# Nanobody substitutions against a cation efflux protein domain

The target is a cation efflux protein cytoplasmic domain-containing protein from Bacillota.

Target sequence: MDPIITDDEEVNRLKKMTEEIVTNIDQRFTIHDFRIVKGETHTNLIFDVVVPAELDVPATKLIHRIEKAIKAEDPNYYPVITVDKNYVSTCINETI

Starting nanobody, numbered sequentially along the chain: QVQLVESGGGLVQAGGSLRLSCAASRRTGRIFGMAWFRQAPGKEREFVAKIKLLLGKTTYGDSVKGRFTISRDNAEYLVYLQMDSLKPEDTAVYYCAAATHPDSGVEEEDFDYWGQGTQVTVSS

Modelled complex:
Amino acid sequence: MDPIITDDEEVNRLKKMTEEIVTNIDQRFTIHDFRIVKGETHTNLIFDVVVPAELDVPATKLIHRIEKAIKAEDPNYYPVITVDKNYVSTCINETI
Amino acid sequence: QVQLVESGGGLVQAGGSLRLSCAASRRTGRIFGMAWFRQAPGKEREFVAKIKLLLGKTTYGDSVKGRFTISRDNAEYLVYLQMDSLKPEDTAVYYCAAATHPDSGVEEEDFDYWGQGTQVTVSS
Repeated sequence: MDPIITDDEEVNRLKKMTEEIVTNIDQRFTIHDFRIVKGETHTNLIFDVVVPAELDVPATKLIHRIEKAIKAEDPNYYPVITVDKNYVSTCINETI
Repeated sequence: QVQLVESGGGLVQAGGSLRLSCAASRRTGRIFGMAWFRQAPGKEREFVAKIKLLLGKTTYGDSVKGRFTISRDNAEYLVYLQMDSLKPEDTAVYYCAAATHPDSGVEEEDFDYWGQGTQVTVSS
């Protein structure tokens, strides 16, 4: 039997889609505080993208690239993105 | 690096059906979309159908809308093109293509990997 998709399952599906888009740009990028706000005509996807501070990544350009990719999946989704810098290096040699 | 393997081409009578398959193998990256293009003799290659692999959104060329269906098997990176109500003008070499960029469109340059093509011939 097919499972019934819940609101939590929809949020997780959209979060996973967004993670795939963001990590495809750079595997060191992460997303945080992901949430959605459903409206009558569209759905906002609200999240932070955290980038390593050592990368020279123009925030405006990164935001536009992610917005374009999300819109290409479904124009009903409106991303609201904040880009944050991560100044703390990991102590682990392997990428997480 | 991605290798695409098409199958299912052949000869069919007008009004008949064929199903094409394309498998992506030897993946070293992420595939965000897979598509079919076709090229008839003496014509430029044209877009047929595309499926986005994250959410499953489909796009069709105007000449095939309502007759062709693109679908996927999520577990296998397999896509299918079901071609119904075939016409002689559908005769072409059909190419599978893969996009490794999530915001790819439907133009040839949006696709990074291409199959060898499979012949579809529709007799009247």

All structures and outcomes here are computed, and none is measured.

## R30F/L54N

Problem: Up, down, or flat: predicted binding after R30F/L54N?

Solution: Down. The binder trades a positive charge for an aromatic ring in CDR1, and a hydrophobic side chain for an amide in CDR2. Neither design has a reliable placement on the target, so contacts cannot explain the decline. The starting design remains the running best.

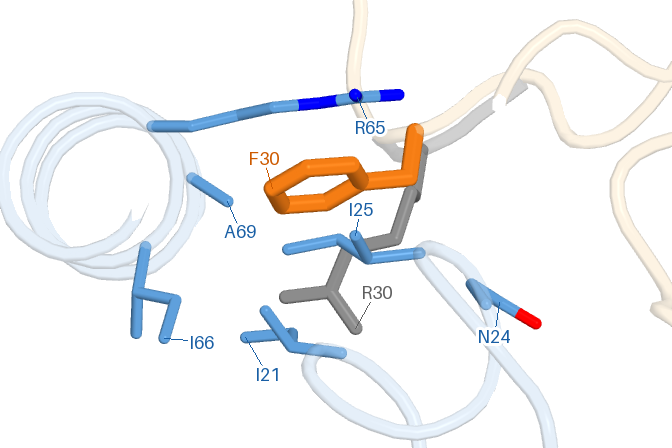
R30F, with the old binder laid onto the new pose, shows the old side chain in gray, the new in orange and target I21, N24, I25 and R65 in blue. In every panel, a dashed line is a polar contact in that particular model; the discussion ignores those that don't recur across predictions.

## F32K/D103K

Problem: Is F32K/D103K predicted to make the binder less effective?

Solution: Yes, less effective. Lysines replace a CDR1 aromatic and a CDR3 acid, making both loops more positive. The binding mode stays uncertain, leaving the cause unknown, and both substitutions are dropped.

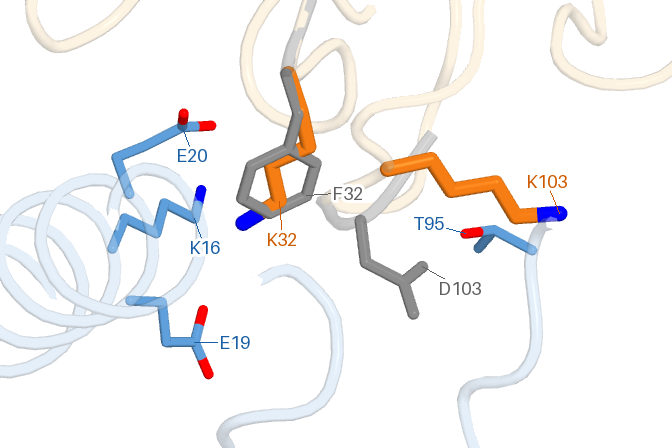
F32K/D103K with target K16, E19, E20 and T95, the old binder laid onto the new pose.

## L54W

Problem: Does predicted binding get worse or better with L54W?

Solution: Better, most likely. The previously unplaced binder now adopts a defined pose, with W54 in CDR2 lying against target R13, K16, M17 and E20. An aromatic ring probably covers the methionine and the surrounding helical surface better than leucine can. L54W is carried forward.

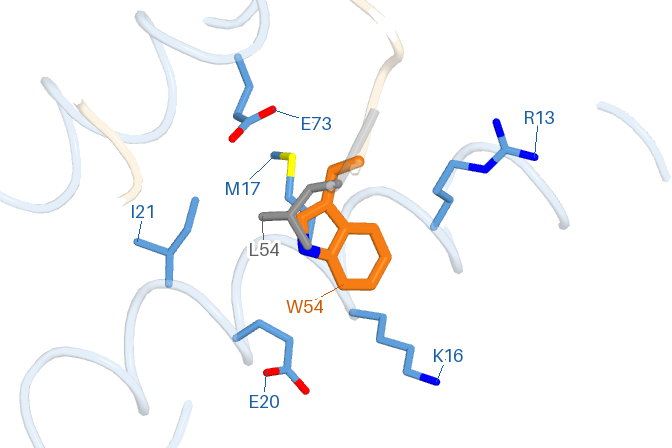
L54W with target R13, K16, M17 and E20.

## R30K/F32M

Problem: Up, down, or flat: modelled binding after R30K/F32M?

Solution: Far down, and the pose becomes uncertain. In the running best, CDR1 residue R30 forms a salt bridge with target E20 and a hydrogen bond to the target backbone at T23. Binder F32 rests on target E20, I21 and N24.

Lysine keeps the charge but lacks arginine's branched set of donors, while methionine stays hydrophobic but has no ring. Either loss could be responsible, and neither substitution is kept.

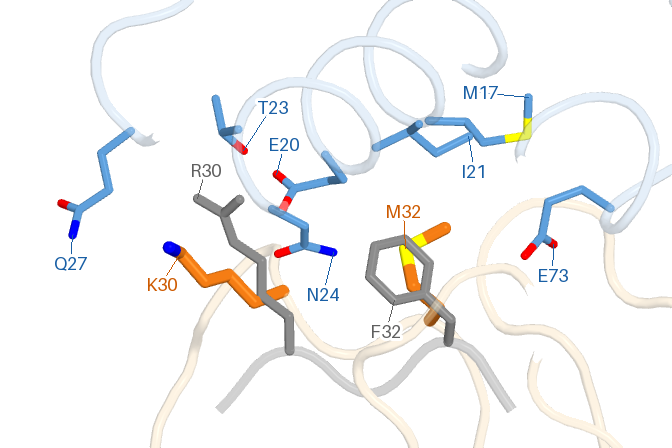
R30K/F32M with target E20, I21, T23 and N24.

## L55H/K57Y

Problem: Is L55H/K57Y expected to make the binder less effective?

Solution: Yes, much less effective, with no dependable pose. Beforehand, binder L55 nestles among target L14, M17, E73 and Y77, while its CDR2 neighbour K57 only grazes target A72, E73 and P75. Polar histidine may suit leucine's largely hydrophobic surroundings poorly, though tyrosine's bulk or the lost charge could also matter. The running best stands.

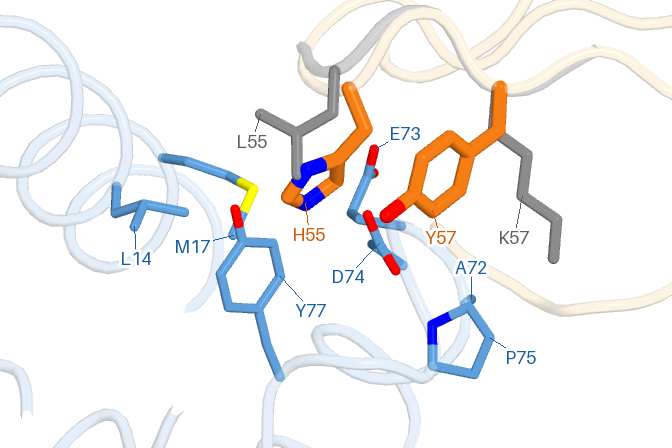
L55H/K57Y laid onto the earlier pose, with target L14, M17, E73, P75 and Y77.

## F32W/K57R

Problem: Does computed binding get worse or better with F32W/K57R?

Solution: Better, most likely. Binder W32 keeps phenylalanine's contacts with target E20 and I21, leaves N24 and reaches E73, spanning two helices. Binder R57 hydrogen bonds to the target backbone at A72 and leans on E73 and P75, which lysine only brushed. In CDR3, P102 loses contact with target A69.

The broader ring, the new hydrogen bond or both may explain the gain. Both substitutions are carried forward.

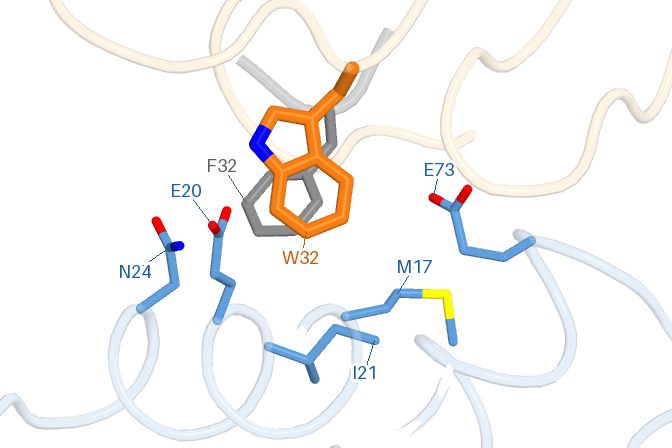
F32W with target E20, I21, N24 and E73.

## W32F/W54F

Problem: Up, down, or flat: expected binding after W32F/W54F?

Solution: Down. Binder F32 exchanges target E73 for N24, and binder F54 holds target M17 and E20 but misses R13 and K16. Elsewhere in the binder, R57 loses its hydrogen bond, L55 reaches target R13, and P102 trades target N24 for A69. Shrinking both rings may loosen the fit, but their separate costs are unknown. Both tryptophans stay.

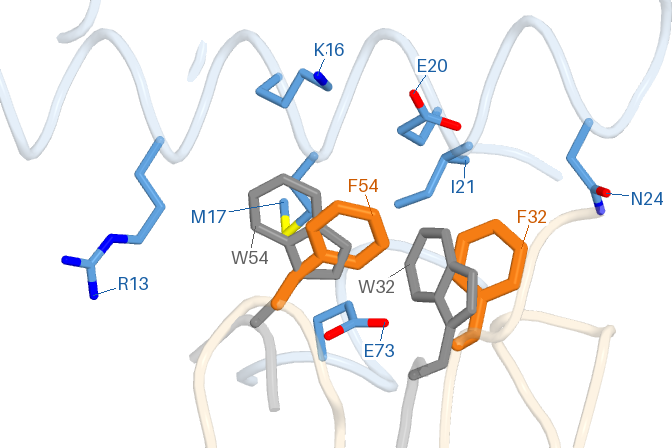
W32F/W54F with target R13, K16, M17, E20, I21, N24 and E73.

## W54Q/H101Y

Problem: Is W54Q/H101Y predicted to leave the binder less effective?

Solution: Yes, far less effective, and it can no longer be placed reliably. Glutamine removes the ring that covers target R13, K16, M17 and E20, whereas H101 in CDR3 only skims target N24 in the running best. The lost tryptophan is the likelier cause, although tyrosine may also fit badly. Both substitutions are discarded.

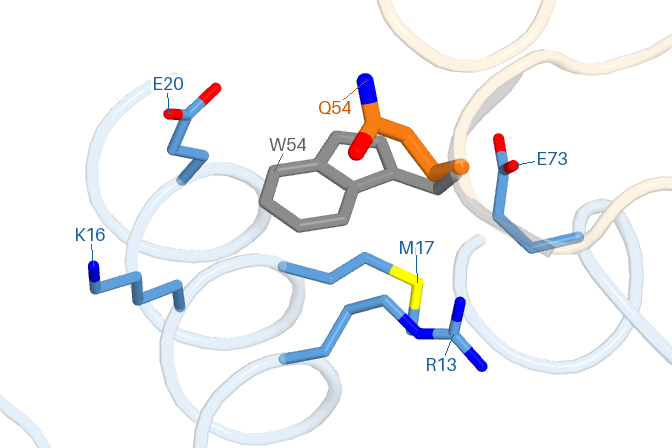
W54Q laid onto the earlier pose, with target R13, K16, M17 and E20.

## G33D/T100I

Problem: Should we expect binding to get worse or better with G33D/T100I?

Solution: Better, most likely. Neither original residue touches the target consistently, and neither does the new I100 in CDR3. D33 in CDR1 puts a negative charge near target E73, normally an unfavorable pairing, while binder L55 gains contact with target R13. These contacts do not readily explain the gain, which might come from altered loop shape. The pair joins the running best.

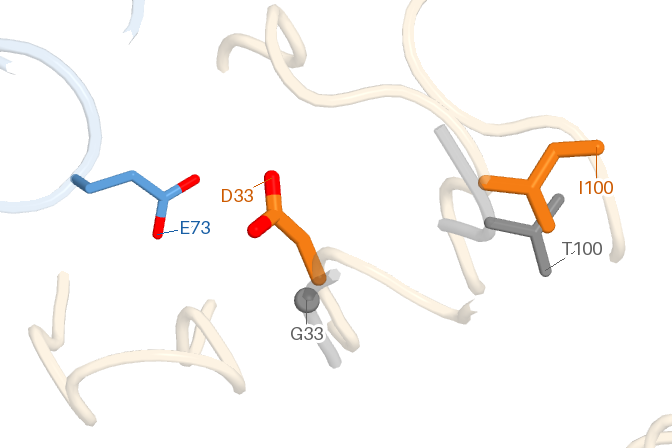
G33D/T100I with target E73.

## D33Y

Problem: Up, down, or flat: computed binding after D33Y?

Solution: Sharply down. Tyrosine removes the like charge beside target E73, yet the candidate has no trustworthy pose. Binder position 33 accommodates glycine and aspartate, so a bulky ring may crowd the site or distort CDR1. Relieving an apparent repulsion does not guarantee a gain, and D33 stays.

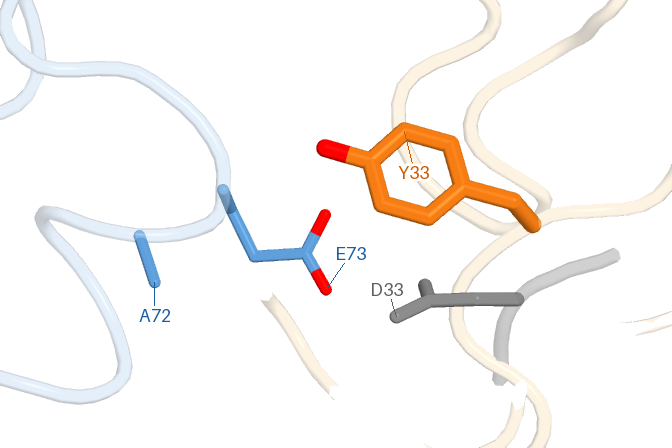
D33Y with target A72 and E73.

## H101L/D103T

Problem: Is H101L/D103T expected to render the binder less effective?

Solution: No, more effective. In CDR3, H101 has no persistent contact by this stage, whereas L101 settles against target I21, I25 and R65. Binder position 103 remains marginal, brushing target A72 instead of A69.

Binder R26 and the backbone of R30 gain hydrogen bonds to target N24, and W32 reaches target M17. Binder R30 and W54 lose packing against target E20, as does binder K52 against target A72. Leucine's hydrophobic match with the isoleucines plausibly helps, but its effect is not isolated. Both substitutions are kept.

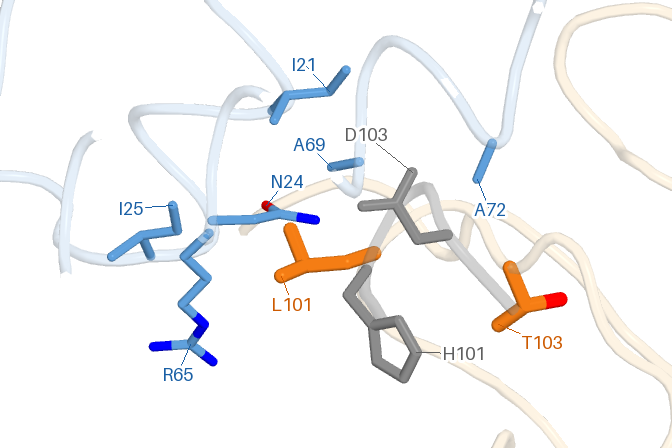
H101L/D103T with target I21, I25, R65, A69 and A72, the old binder laid onto the new pose.

## S104D

Problem: Does modelled binding get worse or better with S104D?

Solution: Most likely neither. Serine and aspartate at this CDR3 position both sit against target A72, and the added charge finds no partner. The site seems to tolerate either small polar residue. The running best keeps S104.

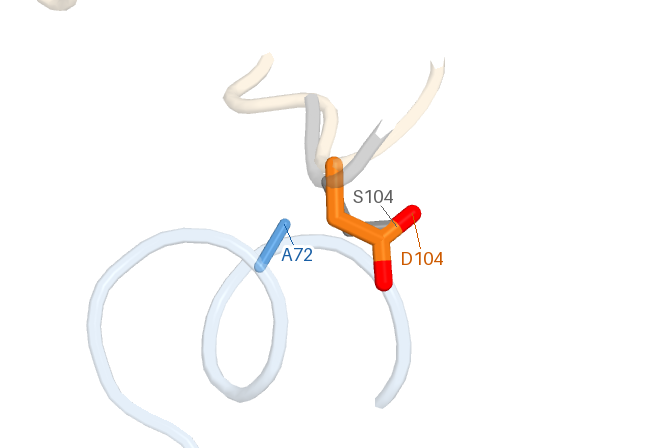
S104D with target A72.

## R26I/D33L

Problem: Up, down, or flat: predicted binding after R26I/D33L?

Solution: Far down. Neither new CDR1 side chain holds a contact, and the hydrogen bond from binder R26 to target N24 disappears. In CDR2, K52 loses its packing and salt bridge with target E73, although binder R30 regains packing against target E20.

The lost polar links probably outweigh any relief from repulsion. D33 might help position K52 within the binder, but this pair cannot establish that. Neither substitution is kept.

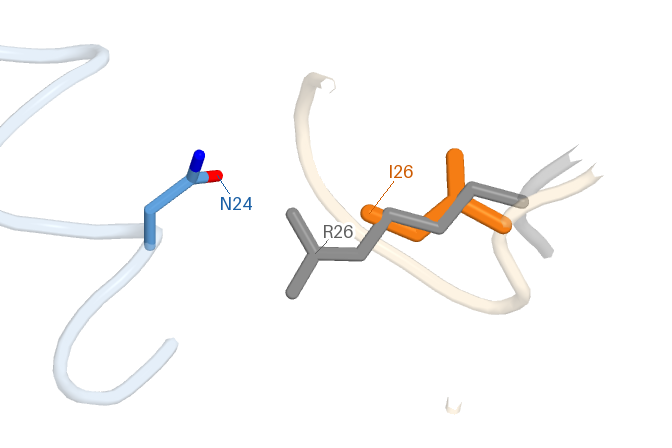
R26I with target N24.

## R30I/R57E

Problem: Is R30I/R57E predicted to make the binder less effective?

Solution: Yes, much less effective. Binder I30 retains the backbone hydrogen bond to target N24 and removes a like charge near target K16, but its contact with target E20 is no longer a salt bridge. Binder E57 loses arginine's faint contact with target E73, while W54 regains target E20.

The missing salt bridge, or an added acid facing an acidic surface, could explain the drop. Both arginines stay.

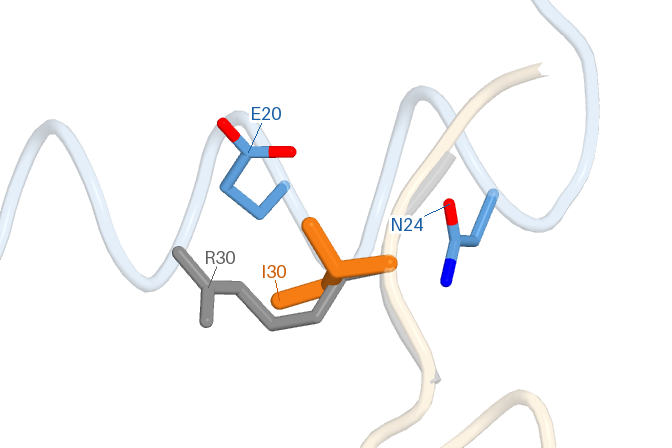
R30I with target E20 and N24.

## D33N/P102K

Problem: Does predicted binding get worse or better with D33N/P102K?

Solution: Much worse, most likely, with no settled placement. In the running best, P102 fits against target I21, A69, A72 and E73. Long, charged lysine may disrupt that snug packing and relax CDR3. Asparagine also neutralizes binder position 33 near target E73, so the cause is ambiguous. The running best is unchanged.

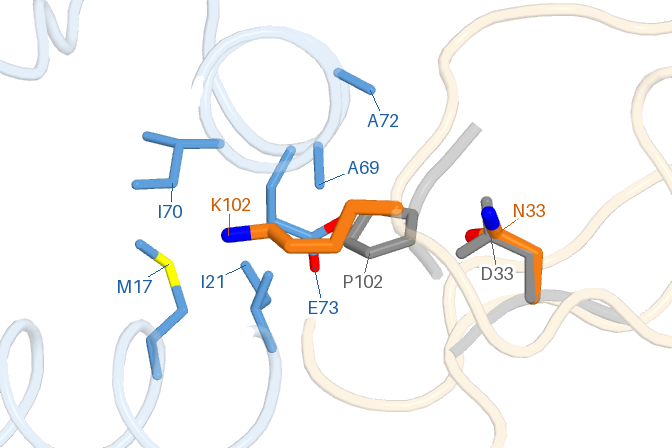
D33N/P102K laid onto the earlier pose, with target I21, A69, A72 and E73.

## W54Y

Problem: Up, down, or flat: modelled binding after W54Y?

Solution: Flat. Tyrosine preserves the contacts with target M17 and E73 and gives up those with R13 and K16. In this setting, aromatic coverage of the first pair seems to be enough. W54 is retained.

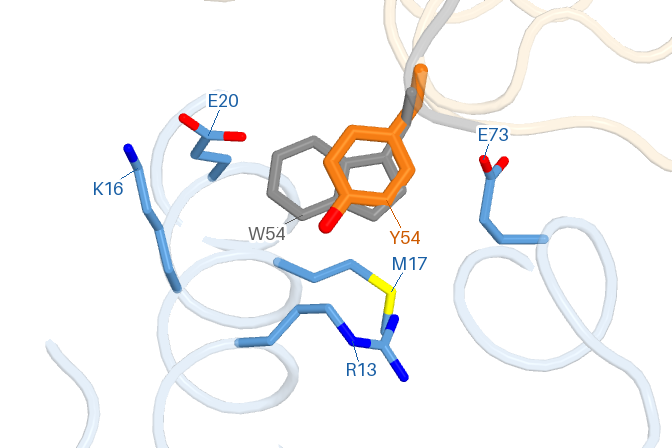
W54Y with target R13, K16, M17 and E73.

## The final design and what the target wants

The overall best carries F32W/G33D/L54W/K57R/T100I/H101L/D103T. It is predicted to bind far better than the start, through a confidently modelled interface.

Final sequence: QVQLVESGGGLVQAGGSLRLSCAASRRTGRIWDMAWFRQAPGKEREFVAKIKLWLGRTTYGDSVKGRFTISRDNAEYLVYLQMDSLKPEDTAVYYCAAAILPTSGVEEEDFDYWGQGTQVTVSS

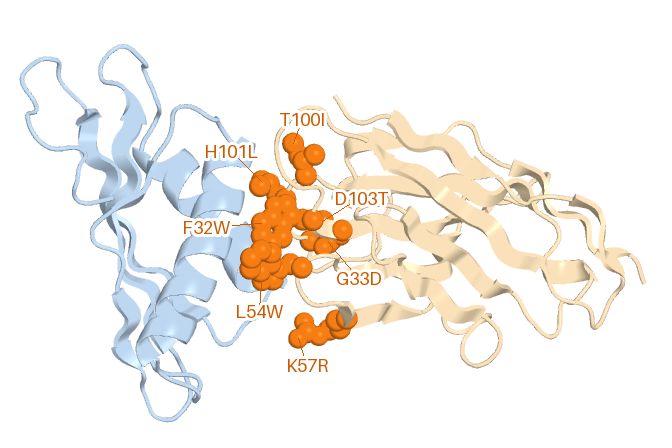
The final complex, with the target pale blue, the binder pale orange and side chains that differ from the start as orange spheres.

The predictions favor hydrophobic coverage of two target helices. Binder position 54 wants an aromatic ring over target M17, with tryptophan and tyrosine about equal. Binder W32, L101 and P102 surround target I21 with a broad ring, an aliphatic branch and a compact, rigid residue, though the evidence for each comes from paired substitutions.

Around that core, the predictions favor polar links from basic side chains: binder R26 to target N24, R30 to target E20, and K52, itself never varied, to target E73. They also support keeping binder D33 despite the nearby like charge, along with L55 and R57. Binder I100, whose backbone ultimately hydrogen bonds to target N24, and T103 have no isolated benefit, while position 104 accepts serine or aspartate.

The clearest thing to avoid is tyrosine at binder position 33. Paired results also argue against replacing the arginines at 26 and 30, shrinking both tryptophans together, or placing glutamine at 54, histidine at 55, an acid at 57 or lysine at 102.